Side-chain substitutions in a nanobody against holo-[acyl-carrier-protein] synthase

The target is holo-[acyl-carrier-protein] synthase from Bacillota, the enzyme that attaches phosphopantetheine to acyl carrier protein. Its binding site combines a largely hydrophobic loop with the faces of neighbouring helices. All structures and outcomes described here are computed predictions, and none has been measured.

Target sequence: MPTIGCDLVQIDRMQNVQGIAKRLLSPKEYSQFQELHGQRQKEFLAGRFAAREAIVKALPIPVAYSEIEVDPKDVIHYQGYQIQVSISHDGPFAMAVAIACKEESVCE

Starting nanobody sequence: QVQLQESGGGLVQPGGSLRLSCAASGFTVGDHTVSWVRQAPGEGREWVSTIKEDGGRTYYADSVKGRFTIARDNVKNTLYLLMDSLKSDDTAVYYCARFESGFFGDYYWGQGTQVTVSS

Predicted complex (target, then binder):
Amino acid sequence: MPTIGCDLVQIDRMQNVQGIAKRLLSPKEYSQFQELHGQRQKEFLAGRFAAREAIVKALPIPVAYSEIEVDPKDVIHYQGYQIQVSISHDGPFAMAVAIACKEESVCE
Amino acid sequence: QVQLQESGGGLVQPGGSLRLSCAASGFTVGDHTVSWVRQAPGEGREWVSTIKEDGGRTYYADSVKGRFTIARDNVKNTLYLLMDSLKSDDTAVYYCARFESGFFGDYYWGQGTQVTVSS
């Protein structure tokens, strides 16, 4: 049975953008972040933070944010779960939704 | 200040029962997802059970399903793990943990309580 989580984040919460990004994001995500500037970096970071919060809400198992590499274009695999995430931005907010299923379930 | 204090561990024979408690302060257990995690000697930490915030859905590792029950008492602000049909493989230090949702998503942990299952 799939489980769902979602989260809504105010983009302006991202005050220490460079410090948060370096610690929160996976190496791949951090590379993407570094290609952006200004407000786009805040939006990216807020979206990836919201995605992690959504994933944690969807999963029954404990997971630290640093253990997750978010890729909205692909299925995320974590400790026997497959996770799909969607991220959206509107105005001052970023939002993410996550759907998690145990591997080899009917989540598709 | 968030604090978690486990108790109720001890020595028990196979097939026996035990109830673990986790007294919480600095937050309301009903408002947060809280989990039990255990660590056997020489092993990594193994997730045991989770109770989600209000709405109260419960989840169990396959190794404990049908034998363990997670519960909470919001009046006493305490999380419980009721353990039945204990096996030697259940021998471990048991920790309760609460997720901290700040920017880096980490956990508050208790000190742990030892459960030993042996004849």

Residues are numbered sequentially along each chain, without an antibody scheme. In the starting model, binder Trp47, Thr50, Tyr59 and Tyr107 gather around the target loop from Pro60 to Val63, while binder Lys52 hydrogen-bonds to the backbone just before it. CDR3 lays Phe99, Phe103 and Phe104 against the helices, and framework Asp62 forms a salt bridge with target Lys102. Each variant is made from, and compared with, the working design, meaning the best so far. Initially that is the starting sequence.

Against the working design, F103L with G105R is predicted to be worse. Binder Phe103 rests on target Arg13, Met14, Ile20 and Phe49, and binder Gly105 shares a backbone hydrogen bond with target Tyr65. The variant cannot be placed reliably. Leucine may cover too little surface, or arginine may crowd the backbone pairing, and neither is kept.

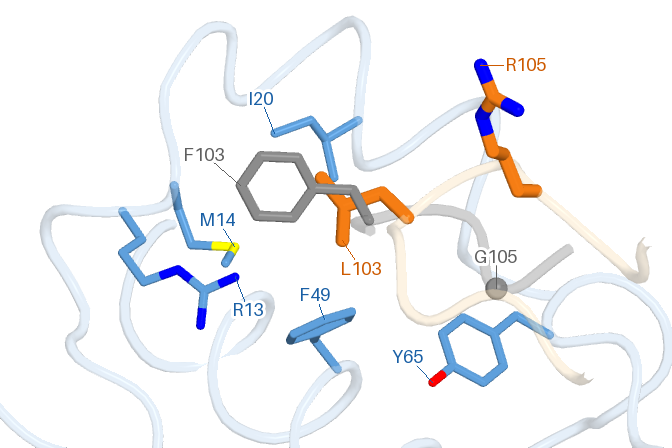
F103L and G105R beside target Arg13, Met14, Ile20, Phe49 and Tyr65, with old side chains gray, new ones orange and target residues blue. Each close-up shows one of several predicted models, with close polar atoms joined by dashes; the text goes by what most predictions agree on, which may be fewer bonds.

For T50F, predicted binding to the target is far lower. In the binder's CDR2, Thr50 both touches target Pro60 and hydrogen-bonds to its backbone. Phenylalanine has no hydroxyl and is much larger, so it probably cannot fit this close approach, although there is no dependable model to confirm a clash. Threonine stays.

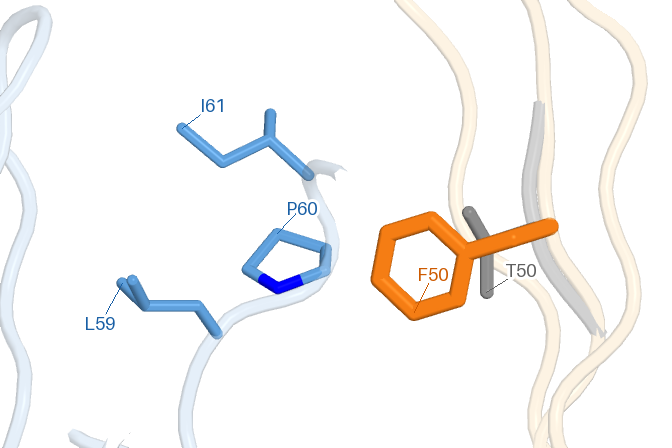
T50F overlaid on the earlier design's pose, with target Leu59, Pro60 and Ile61.

The variant with S101M and F104W is expected to bind less tightly than the working design. Binder Ser101 has no consistent target contact, whereas Phe104 lies against target Ile20 and Arg23. The new arrangement is uncertain. Added bulk at either position could disturb CDR3, and the pair is dropped.

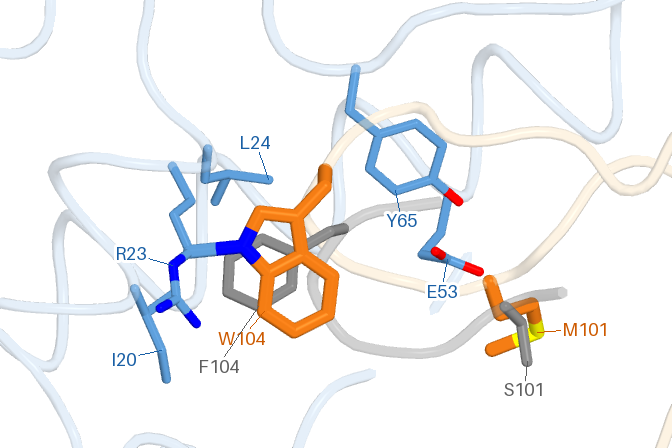
S101M and F104W with target Ile20, Arg23, Leu24, Glu53 and Tyr65.

F103D with G105W is computed to be far worse than the working design. No reliable complex emerges, but both changes are plausible liabilities. Aspartate puts a charge where the binder's ring covered target Met14, Ile20 and Phe49, and tryptophan adds bulk where glycine met the backbone of target Tyr65. Both are set aside.

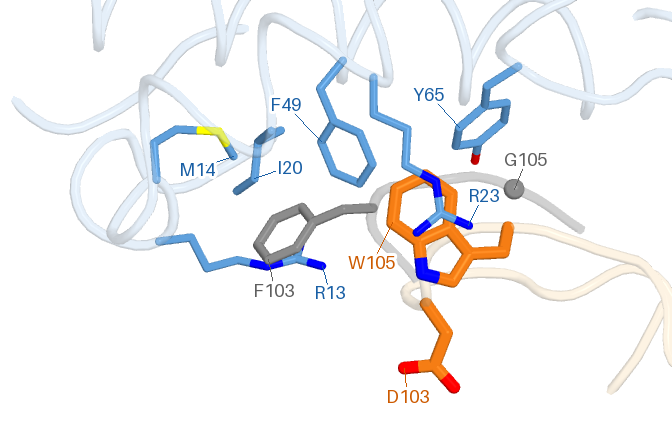
F103D and G105W overlaid on the earlier design's pose, with target Arg13, Met14, Ile20, Arg23, Phe49 and Tyr65.

For Y59M with F104I, modelled binding is much lower. The binder gives up two aromatic rings, Tyr59 on target Pro60 and Phe104 on target Ile20 and Arg23. Flat rings sit well against proline and arginine, so either loss could matter, but the replacements cannot be located with confidence. The working design keeps both rings.

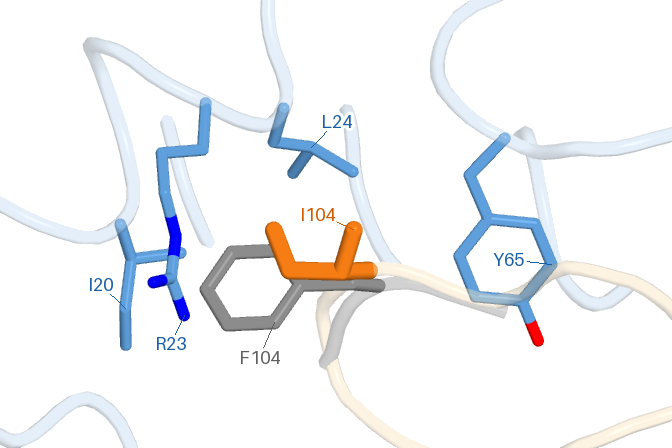
F104I with target Ile20, Arg23, Leu24 and Tyr65.

The G102W variant is predicted to bind less tightly than the working design. Binder Gly102 only grazes target Phe49 and Tyr65, and the variant has no trustworthy pose, so contacts do not explain the result. Glycine may permit a turn in CDR3 that larger residues resist, and it is retained.

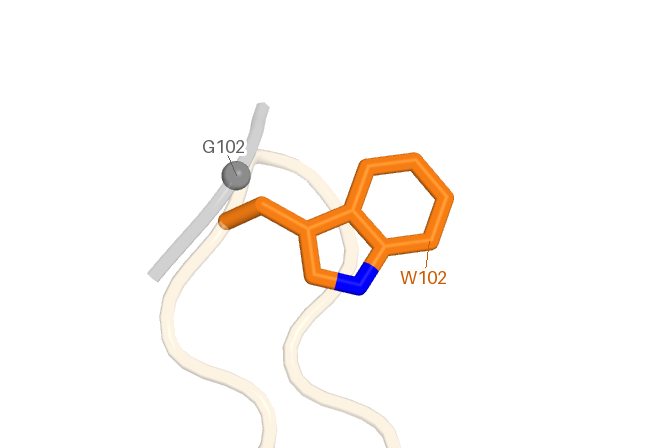
G102W, with no target residue near enough to be drawn.

Compared with the working design, G102I with F103M is predicted to be far worse. Branched isoleucine could restrict the binder's loop at the former glycine, while flexible methionine lacks the flat face that met target Met14, Ile20 and Phe49. The binding geometry is unresolved and the effects cannot be separated. Neither substitution goes forward.

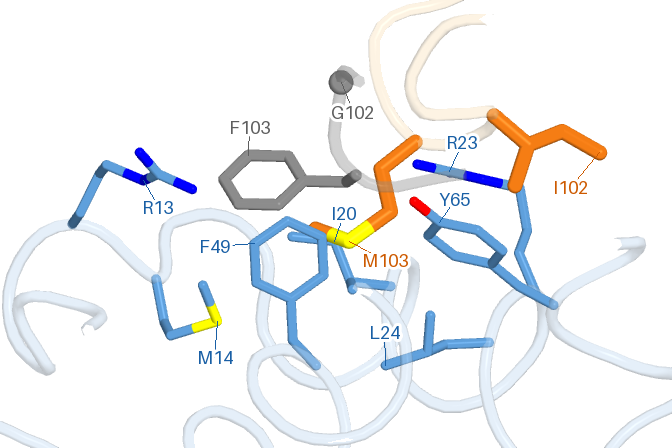
G102I and F103M with target Arg13, Met14, Ile20, Phe49 and Tyr65.

For F99I with F103V, computed binding is far lower. Binder Phe99 contacts target Val56 and Tyr65, and Phe103 covers the patch around target Ile20. Both replacements are hydrophobic but smaller, which suggests that hydrophobicity without reach is insufficient at one or both sites. The variant yields no convincing structure and is discarded.

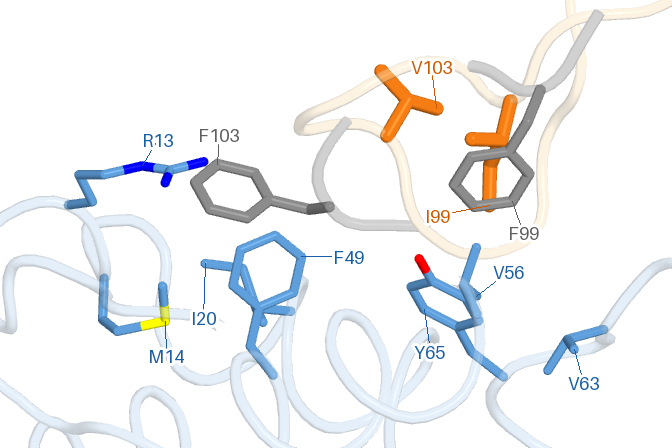
F99I and F103V with target Arg13, Met14, Ile20, Phe49, Val56, Val63 and Tyr65.

The F104L variant is expected to bind more weakly than the working design. This substitution isolates the binder ring that lies on target Ile20 and Arg23. Where leucine would sit is unclear, but it probably offers less surface to those side chains. Phenylalanine remains in place.

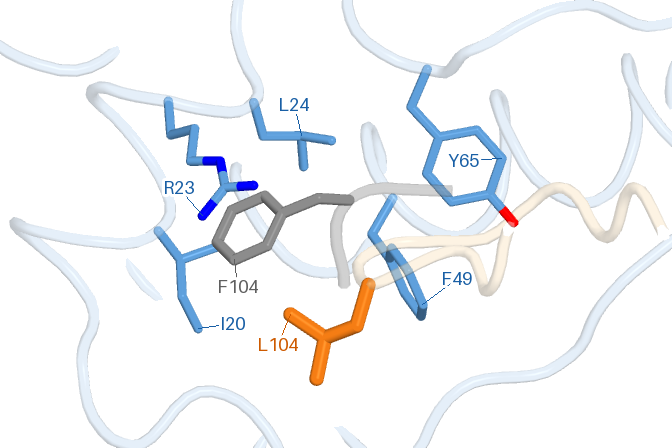
F104L overlaid on the earlier design's pose, with target Ile20, Arg23, Leu24, Phe49 and Tyr65.

K52N with F103M is modelled as far worse than the working design. Binder Lys52 hydrogen-bonds to the backbone of target Val56, Lys57 and Leu59, at the end of a helix, and the shorter, neutral asparagine is unlikely to do the same. The ring of binder Phe103 also leaves its hydrophobic patch, so either change could be responsible. No pose is well supported, and both are rejected.

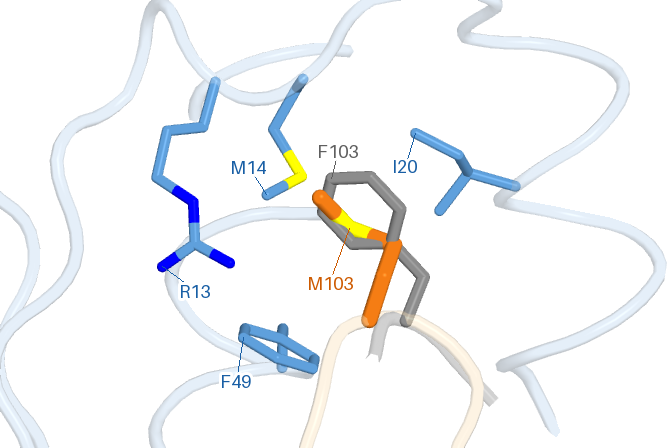
F103M with target Arg13, Met14, Ile20 and Phe49.

For G102R with G105P, predicted binding falls a long way. Both binder glycines lie near target Tyr65, with Gly105 bonded to its backbone. Proline restricts the chain and lacks an amide hydrogen, while arginine adds bulk and charge. Either might distort CDR3, though the model is too uncertain to show it. The glycines stay.

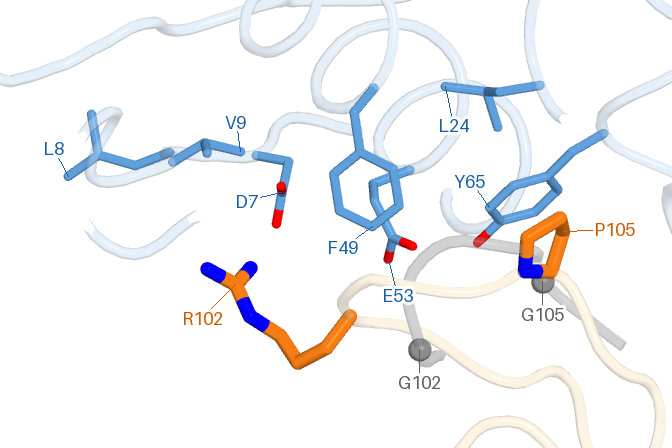
G102R and G105P with target Asp7, Leu8, Val9, Leu24, Phe49, Glu53 and Tyr65.

The variant with S101I and F103I is expected to bind less tightly than the working design. Binder Ser101 has no stable contact to lose, whereas Phe103 spans target Arg13, Met14, Ile20 and Phe49. Loss of the ring is a plausible cause, but a paired change with no settled pose cannot establish that. The working design is unchanged.

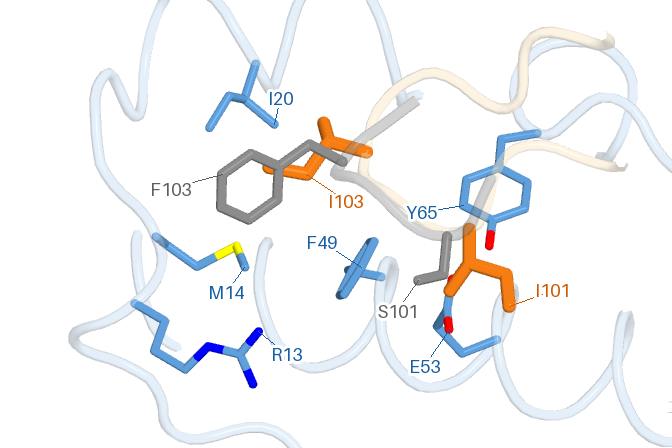
S101I and F103I with target Arg13, Met14, Ile20, Phe49, Glu53 and Tyr65.

Against the working design, F103W is predicted to be better. Binder Trp103 meets the same target residues as phenylalanine did: Arg13, Met14, Ile20 and Phe49. Its larger ring system probably covers them more fully. That reading fits the poorer variants carrying leucine, aspartate, methionine, valine or isoleucine here, although each had a second substitution. F103W enters the working design.

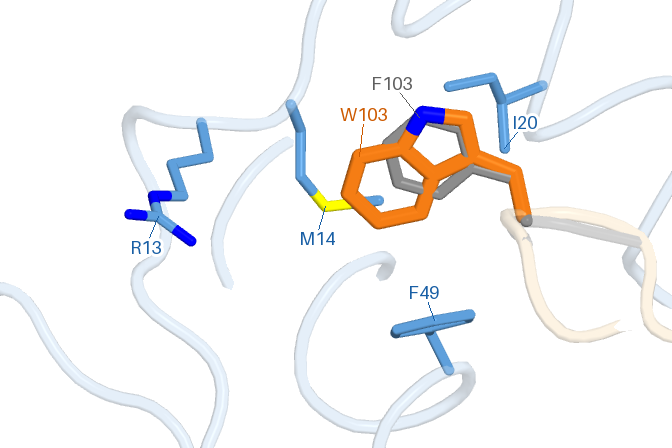
F103W with target Arg13, Met14, Ile20 and Phe49.

For Y107I, predicted binding is about steady. Binder Tyr107 lies on target Pro62 and Val63 and hydrogen-bonds to the Val63 backbone. Isoleucine loses that bond but keeps the packing and extends it to target Ala64, while binder Ser35 comes against target Pro62. The gains and loss may cancel, and the working design keeps tyrosine.

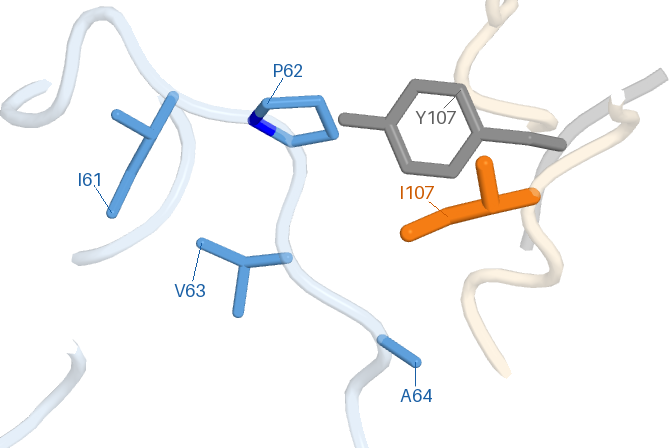
Y107I with target Ile61, Pro62, Val63 and Ala64.

The variant with F99R and E100N is expected to bind more tightly than the working design. Where binder Phe99 simply rested on target Val56 and Tyr65, Arg99 keeps the Val56 contact, hydrogen-bonds to Tyr65 and forms a salt bridge with target Glu53. Elsewhere, binder Tyr107 stops packing against target Val63. Arginine's long stem and charged tip appear to suit this mixed surface. Binder position 100 has no regular contact before or after, but removing its negative charge could also contribute. Both substitutions are carried forward.

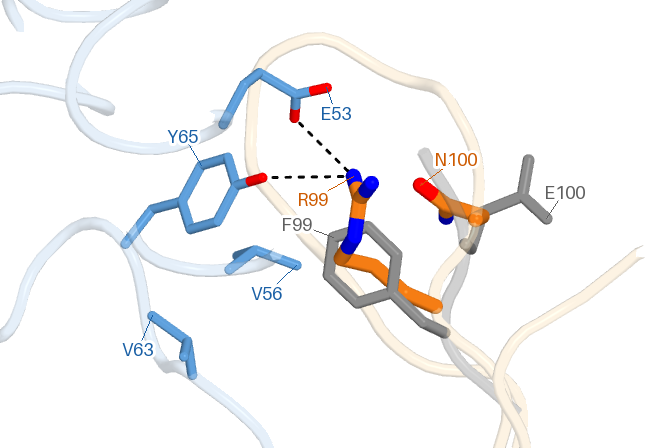
F99R and E100N with target Glu53, Val56, Val63 and Tyr65.

T33D with Y107I is computed to be better than the working design. In the binder's CDR1, Thr33 had no lasting contact, and Asp33 only brushes target Val56. Binder Tyr107 touched target Pro62 and bonded to the Val63 backbone, whereas Ile107 packs against both without the bond. Binder Ser35 gains contact with target Pro62, and binder Phe104 gains a backbone hydrogen bond with target Tyr65. Meanwhile, binder Arg99 loses its salt bridge and hydrogen bond, so these seem dispensable in this setting. Since Y107I alone was about neutral earlier, the gain could come from Asp33, the altered CDR3 background or their combination. Both substitutions are adopted.

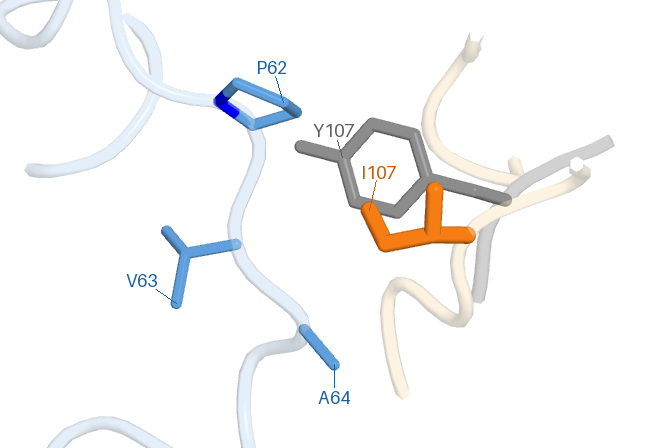
Y107I with target Pro62, Val63 and Ala64.

For T50V, modelled binding is lower. Valine is close to threonine in shape and still touches target Pro60, but the hydrogen bond to that residue's backbone disappears. Binder Trp47 gains a bond to the same backbone and binder Val37 reaches target Pro62, apparently without making up the difference. Together with T50F, this suggests that the hydroxyl matters as well as the size. Thr50 is retained.

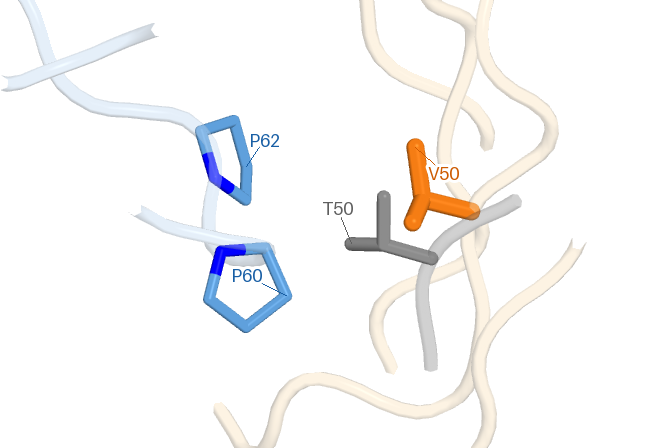
T50V with target Pro60 and Pro62.

The best design overall carries T33D, F99R, E100N, F103W and Y107I. It is predicted to bind far better than the starting sequence, and its interface is modelled with confidence.

Final nanobody sequence: QVQLQESGGGLVQPGGSLRLSCAASGFTVGDHDVSWVRQAPGEGREWVSTIKEDGGRTYYADSVKGRFTIARDNVKNTLYLLMDSLKSDDTAVYYCARRNSGWFGDIYWGQGTQVTVSS

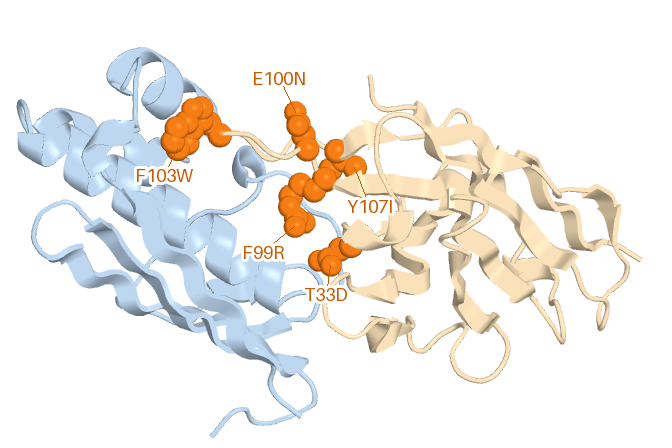
The whole final complex, with the target pale blue, the binder pale orange and side chains that differ from the start shown as orange spheres.

On the target's helices, the predictions favor broad aromatic side chains. Binder position 103 does best with tryptophan, against target Arg13, Met14, Ile20 and Phe49. Position 104 does best with phenylalanine, which in the final model covers target Ile20, Arg23 and Leu24 and pairs with the backbone of target Tyr65. Binder Arg99, lying along target Val56 and Tyr65, is favored together with Asn100.

Around the target loop, they favor close packing and hydrogen bonds to exposed backbone. That means a small hydroxyl-bearing residue at binder position 50, the long reach of Lys52, and the rings of Trp47 and Tyr59 on target Pro60, though only position 50 among these is tested alone. Binder Ile107 suits target Pro62 and Val63 in the design that also carries Asp33. Salt bridges from binder Asp62 to target Lys102 and from binder Asp106 to target Arg23 appear in the final model, with their value untested.

The predictions argue against a bulky or purely nonpolar residue at binder position 50, leucine at 104 and tryptophan at 102. On the weaker evidence of paired substitutions, they also discourage non-aromatic residues at 103, shortening Lys52, removing the ring of Tyr59 and replacing Gly105.